# Nanobody substitutions against PuuR

The target is the HTH-type transcriptional regulator PuuR from Psychrobacter: MTTFFSDEWKEPKARVVVTPKDLIELSEPSSRVSLKQVYNCSTTKNLGFLIETYQPNSSTEEKIAHEGEEIGTVIEGKVLIRIEETTYLLNEGDSYVIDTIKPHTFINPTDGVTRIVSAHTPTTY

Starting nanobody, numbered sequentially rather than by an antibody scheme: QVQLQESGGGLVQPGGSLRLSCAASGFTLSYYFMSWVRQAPGEGREWVSDIYRRNGATFYADSVKGRFTIARDNVKNTLYLLMDSLKSDDTAVYYCARLSPSRDDDGILTYDHWGQGTQVTVSS

Folding the sequences together gives this model.
């Protein structure tokens, strides 16, 4: 039974539980890399969290360096991380800690899907 | 024996084009990550472009994006770099390099084989 009340039309509230449908996609629709943000509506928080899905042989675009840090873990597949001229290979279960002031690119070198969970600070605008 | 041999370098005017070739022997090019890396006089090495072993996906440094194209011919086992709209800043020795399939204890992939290099000079 579905009941309609005025509270169904109220402004969204902060939630403890964020379901997959509530994630905010940051990537363009045509991108082969999906970066889904766990919504953080609190002004007292400076922590971002992403659920990242890399289609086979896909990569992020090289980004202009900005202040911050990112920590993540490969939960499925593999990823190459290129930081300046250095290339790192991470296997499933490996974690990374990077200083985002340096230019960086993430690359799925496999024929399968790679999935990463990551946290970063500060949150991007 | 693994060998990489570059060719096709030369002297060119700004705005000109060159095609570099890298003949590979002793291994199958399409099984490895292959790169072009350049070194200008008195400077460190600069990564230019990659092509991925399995799917042939390509990646470029921002300094060359839109001007350079990496390609390979799996029948001839040869890697190419097509360079258009050349600038004086592109003057360098260009190396073909093979990325190791195995990481070291720090997780780093290094180039395990290098060609001898081919000189590209863009005169101003």
């Amino acid at each position: 039974m579905t009941t309609f009340f005025s509270d169904e039309w109220k402004e969204p509230k902060a939630r403890v539980v964020v379901t997959p449908k509530d994630l905010i996609e940051l990537s363009e629709p045509s991108s082969r890399v999906s970066l889904k943000q766990v919504y953080n509506c609190s002004t007292t928080k400076n922590l971002g969290f992403l659920i990242e899905t890399y289609q086979p042989n896909s990569s992020t675009e090289e980004k202009i360096a900005h202040e911050g840090e990112e920590i993540g873990t490969v939960i499925e597949g593999k990823v190459l991380i290129r930081i300046e001229e250095t290339t790192y290979l991470l296997n499933e279960g490996d974690s990374y800690v990077i200083d985002t002031i340096k230019p960086h690119t993430f690359i799925n070198p496999t024929d399968g899907v790679t999935r990463i969970v990551s946290a970063h600070t500060p949150t991007t605008y | 024996q693994v060998q990489l041999q570059e060719s096709g370098g030369g002297l060119v005017q700004p705005g000109g084009s060159l095609r570099l070739s890298c003949a590979a022997s002793g291994f199958t090019l399409s099984y490895y990550f292959m790169s072009w890396v350049r070194q200008a006089p008195g400077e460190g090495r600069e990564w230019v472009s990659d092509i991925y072993r399995r799917n042939g996906a390509t990646f470029y440094a921002d300094s060359v994006k839109g001007r350079f194209t990496i390609a390979r011919d799996n029948v001839k086992n040869t890697l190419y770099l097509l360079m258009d709209s050349l600038k004086s800043d592109d003057t360098a020795v260009y190396y073909c390099a093979r990325l190791s399939p195995s990481r070291d204890d720090d997780g780093i992939l290094t180039y395990d084989h290098w060609g001898q290099g081919t000189q590209v000079t863009v005169s101003s």

All structures and binding effects here come from computation, not measurement.

1. Here is how the R54->K + R103->P mutant fares: it is predicted to bind worse than the starting design, which stays as the template. In CDR2, binder R54 forms a salt bridge with target D111, which the lysine here only grazes. In CDR3, binder R103 pairs with target D94, hydrogen-bonds to the backbone of target L89 and rests against that leucine. Proline, with no charge or donor, keeps only the packing. Either site could account for the loss.

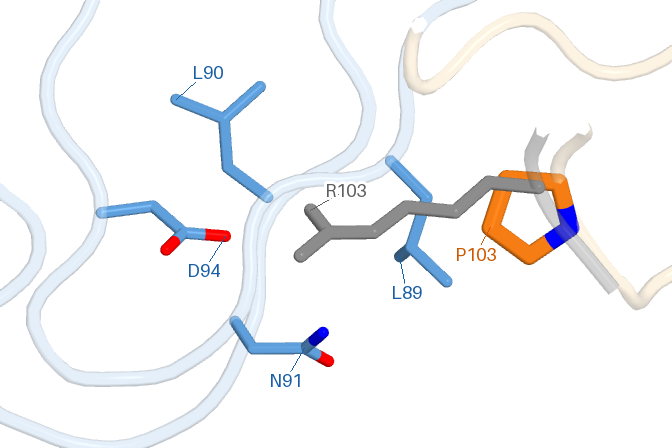
R103->P near target L89, L90, N91 and D94, with the old side chain gray, the new one orange and target residues blue. Only one of the repeated predictions is pictured each time, with dashes for its possible hydrogen bonds; the description keeps to bonds found in a majority of the models.

2. According to the structural model, R54->Y + R103->L greatly decreases binding. Neither new side chain is charged, so neither can replace the arginines' salt bridges to target D111 and D94. That is a plausible cause, but the mutant cannot be placed reliably on the target, leaving its contacts unknown.

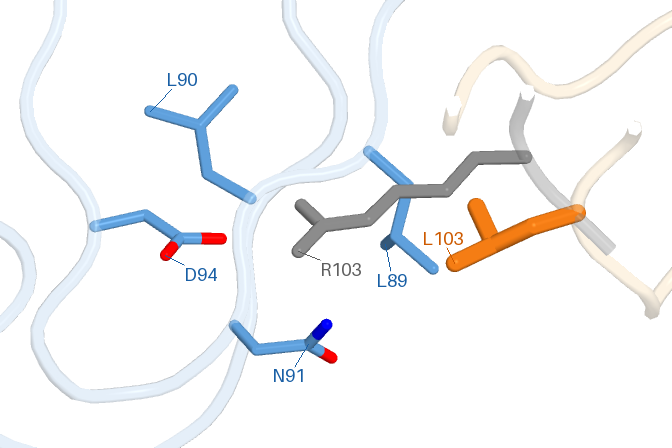
R103->L beside target L89, L90, N91 and D94.

3. Predicted affinity after R54->K + P101->T stands above that of the template. This time binder K54 keeps the salt bridge to target D111 and also lies against target N57. In CDR3, T101 brushes target L89, where proline had no lasting contact, and binder F33 gains packing against target I107. The benefit may come from the lysine's fit or from freeing CDR3 of a rigid proline; the two are not separated. This mutant becomes the template.

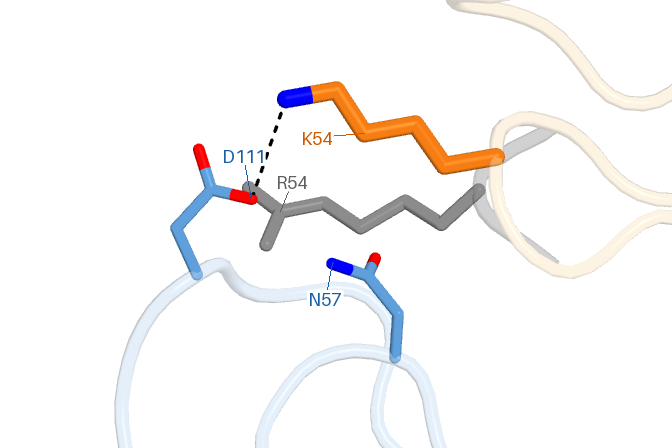
R54->K with target N57 and D111, the old binder overlaid on the new pose.

4. With R103->S, the binder is expected to bind the target less readily. The short serine makes only glancing contact with target L89, giving up arginine's packing, its hydrogen bond to the L89 backbone and its salt bridge to target D94. As the only substitution, it suggests that this CDR3 position needs reach and positive charge.

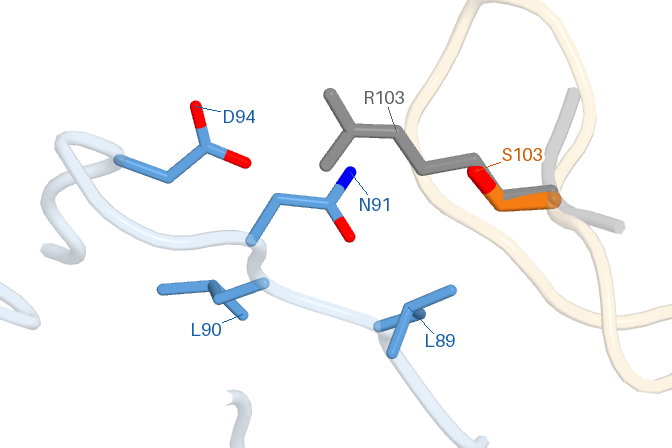
R103->S beside target L89, L90, N91 and D94.

5. Where F59->Y + L109->Y is made, computed affinity drops sharply. In the template, F59 of CDR2 lies against target R82, T105 and I107, while L109 of CDR3 pairs its backbone with that of target T87 and packs against T87 and L89. The tyrosines add a hydroxyl at the first site and a bulky ring at the second. No dependable structure emerges to show which is poorly tolerated.

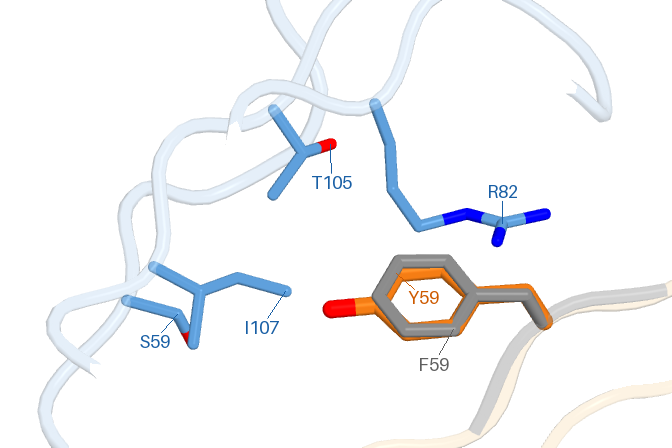
F59->Y with target S59, R82, T105 and I107, the mutant overlaid on the earlier design's pose.

6. The binder is modified through G107->L + L109->V, and its predicted affinity falls steeply. Binder G107 and L109 form main-chain hydrogen bonds with target L89 and T87, aligning CDR3 along a target strand. Leucine may restrict a backbone shape that glycine allows, and the shorter valine may pack less well. Both ideas are inferences, as the mutant's binding mode is uncertain.

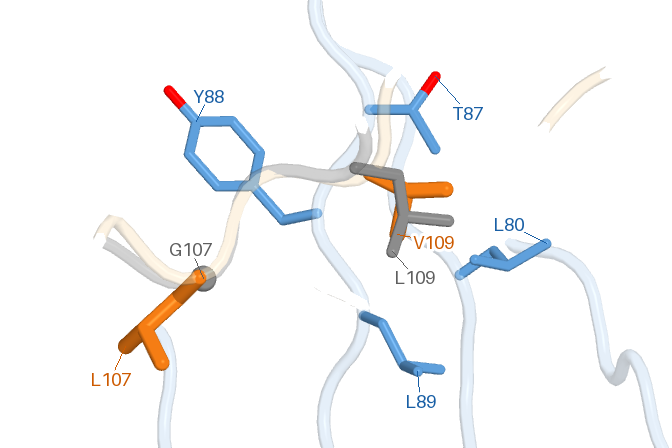
G107->L + L109->V with target L80, T87, Y88 and L89.

7. The A57->I mutant comes out this way: it is predicted to bind better. Binder A57, in CDR2, only skims target S59, whereas isoleucine extends to target T60 and T105 as well. These contacts remain light, but the larger nonpolar side chain probably fills some space beside the target loop. I57 is carried into the template.

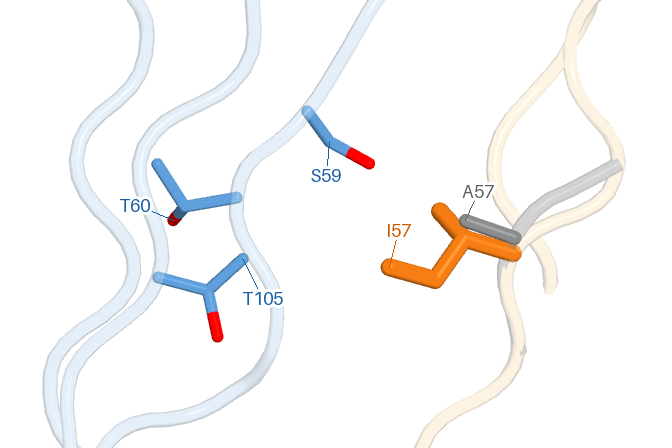
A57->I with target S59, T60 and T105.

8. In the model, L109->Y strongly decreases binding. The template's leucine sits against target T87 and L89, and with tyrosine there is no trustworthy bound arrangement. The ring may be too large to fit while the binder backbone stays bonded to T87. This substitution could suffice to explain mutant 5, so the effect of F59->Y remains open.

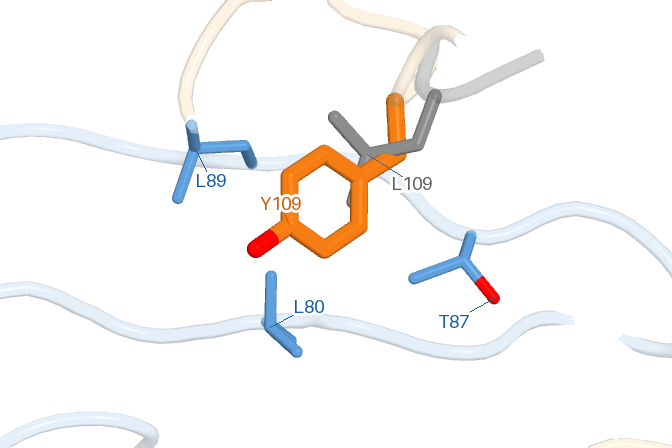
L109->Y with target L80, T87 and L89.

9. Modelled affinity after T101->S + G107->K stands far below that of the template. Binder T101 has only a faint contact with target L89, whereas G107 bonds to its backbone. The new contacts cannot be read with confidence. As in mutant 6, giving position 107 a side chain may disturb the strand pairing, although neither mutant changes the glycine alone.

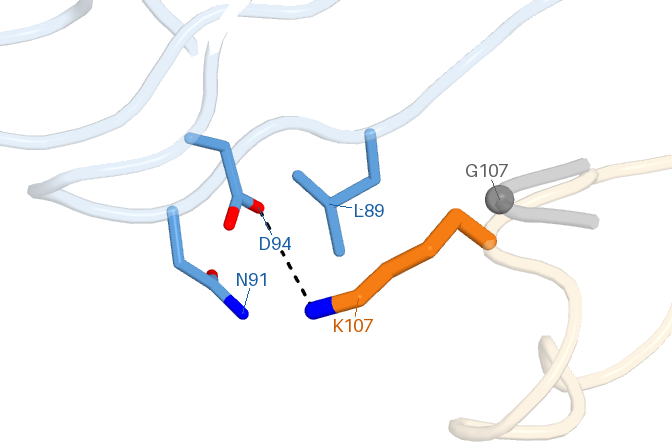
G107->K with target L89, N91 and D94.

10. Carrying I57->N, the binder is predicted to bind much less readily. The new asparagine packs against the target's own N57 and hydrogen-bonds to its backbone, replacing isoleucine's light contacts with target S59, T60 and T105. Binder W47 gains contact with target R82, but binder Y52 loses target I107, and binder F59 loses target R82 and T105. The added hydrogen bond seems to come at the price of more valuable aromatic packing.

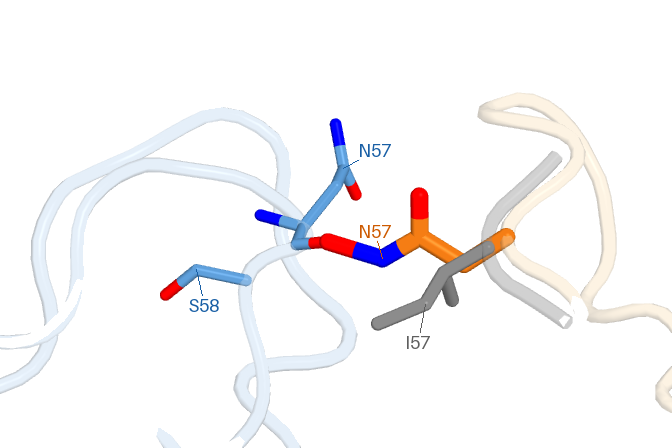
Binder I57->N with target N57 and S58, the old binder overlaid on the new pose.

11. Where R103->K + L109->Y is made, expected affinity plunges. No reliable complex shows whether lysine, which keeps the positive charge, can take over arginine's bridge to target D94. Replacing the binder leucine that lies on target T87 and L89 with tyrosine is already very costly alone, so this mutant says little about K103.

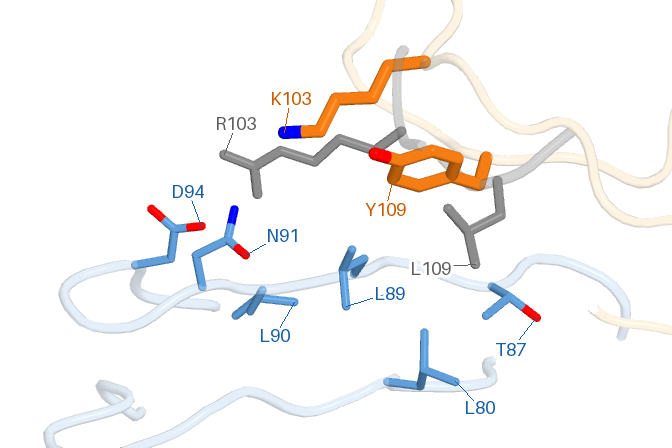
R103->K + L109->Y with target L80, T87, L89, L90, N91 and D94.

12. The binder is altered through I108->S, and its computed affinity falls. Binder I108, between the strand-pairing residues of CDR3, covers target T86 and Y88. Serine retains only Y88, and a new contact between binder W47 and target R82 does not compensate. This side of the target strand appears to favor a larger nonpolar side chain.

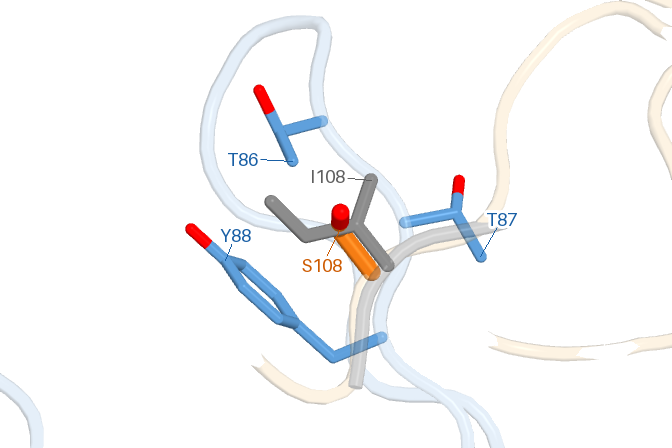
I108->S with target T86, T87 and Y88.

13. For the R103->H + L109->T mutant, the prediction is much worse binding. Histidine is shorter than arginine and mostly neutral, making it an unlikely partner for target D94. Threonine offers less nonpolar surface than leucine to target T87 and L89. Both CDR3 anchors may weaken, but the mutant's placement is too uncertain to tell.

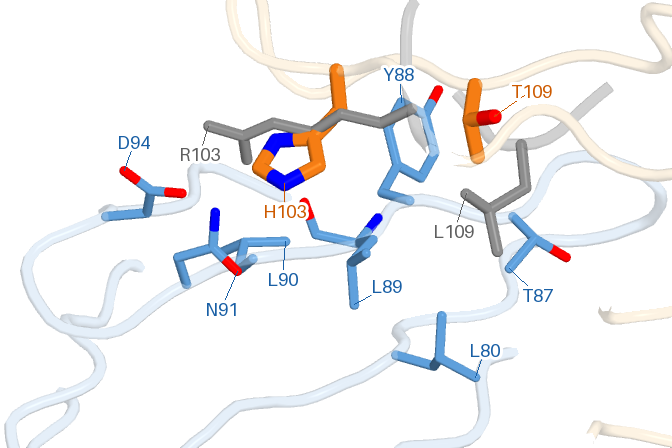
R103->H + L109->T with target L80, T87, Y88, L89, L90, N91 and D94.

14. According to the model, R103->P decreases binding. Proline still rests on target L89, and binder F33 picks up target T87, but the salt bridge to target D94 and the hydrogen bond to the L89 backbone disappear. Packing alone apparently cannot replace these polar interactions, which may also explain mutant 1.

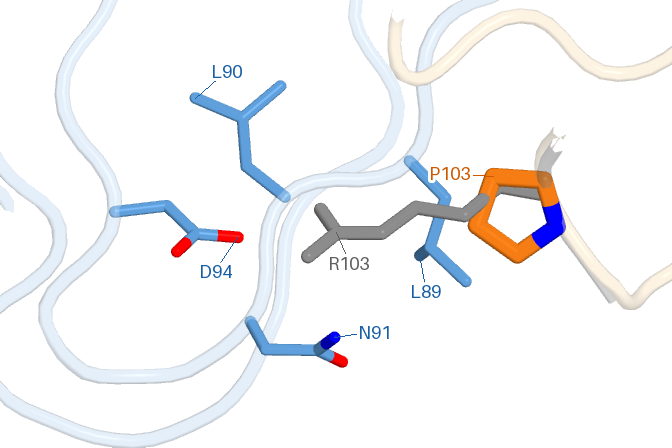
R103->P beside target L89, L90, N91 and D94.

15. Predicted affinity after L99->Q + R103->I lies far below that of the template. In CDR3, L99 packs against target T87, while the polar glutamine merely grazes T87 and R82. Binder I103 keeps contact with target L89 but loses arginine's salt bridge and hydrogen bond, and binder L109 comes away from L89. The large drop may reflect these losses accumulating along the same target strand.

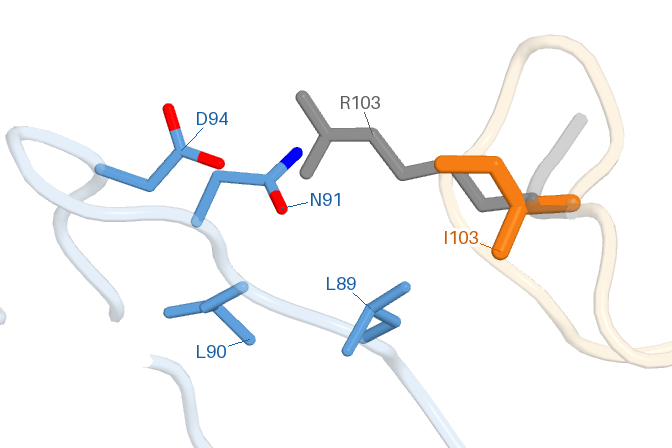
R103->I beside target L89, L90, N91 and D94.

16. With Y31->D + R53->T, the binder is expected to bind more readily. Position 31, in CDR1, has no persistent target contact before or after. In CDR2, threonine gives up the hydrogen bond from R53 to the backbone of target P109, and binder Y52 loses its packing against target L80. The contacts do not explain the gain, and neither substitution can be credited alone. Both enter the template.

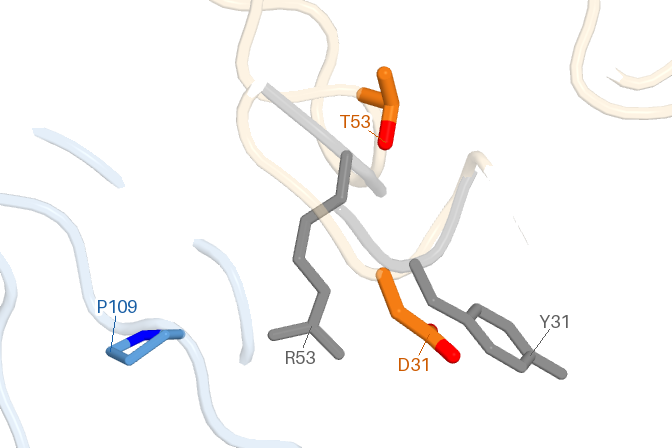
Y31->D + R53->T with target P109.

The best design overall is mutant 16, which carries Y31->D + R53->T + R54->K + A57->I + P101->T. It is predicted to bind far better than the starting nanobody, and its interface is modelled with confidence.

Final sequence: QVQLQESGGGLVQPGGSLRLSCAASGFTLSDYFMSWVRQAPGEGREWVSDIYTKNGITFYADSVKGRFTIARDNVKNTLYLLMDSLKSDDTAVYYCARLSTSRDDDGILTYDHWGQGTQVTVSS

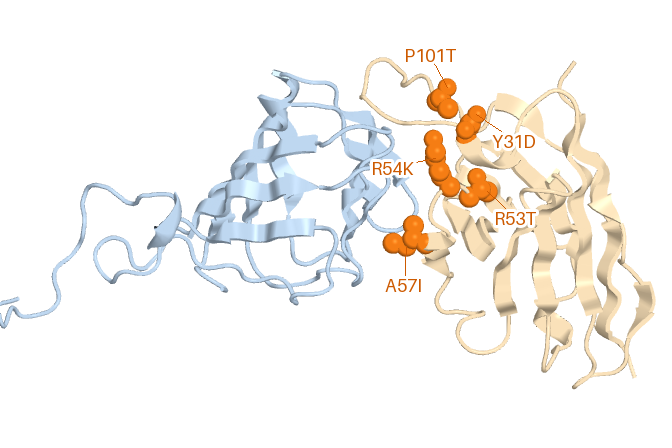
The whole final complex, with the target pale blue, the binder pale orange and side chains that differ from the start as orange spheres.

The predictions favor a binder whose CDR3 runs along the target strand from T86 to L89. Binder G107 and L109 supply the backbone hydrogen bonds, and L99, I108 and L109 supply aliphatic packing. Binder R103 adds a long, positive side chain that reaches both target D94 and the L89 backbone. Every mutant that alters these positions fares worse in the model. The clearest things to avoid are serine or proline at 103, serine at 108 and tyrosine at 109; the case for keeping L99 and G107 rests on paired substitutions.

Elsewhere, the favored design lays binder F33, Y52 and F59 over the target surface around I107, and pairs binder D50 with target R82 and binder K54 with target D111. Of these, F33, Y52 and D50 are never varied, so their roles are inferred from contacts. At binder position 57, the predictions prefer nonpolar isoleucine to alanine and strongly disfavor asparagine, whose new hydrogen bond comes with a loss of neighboring aromatic packing.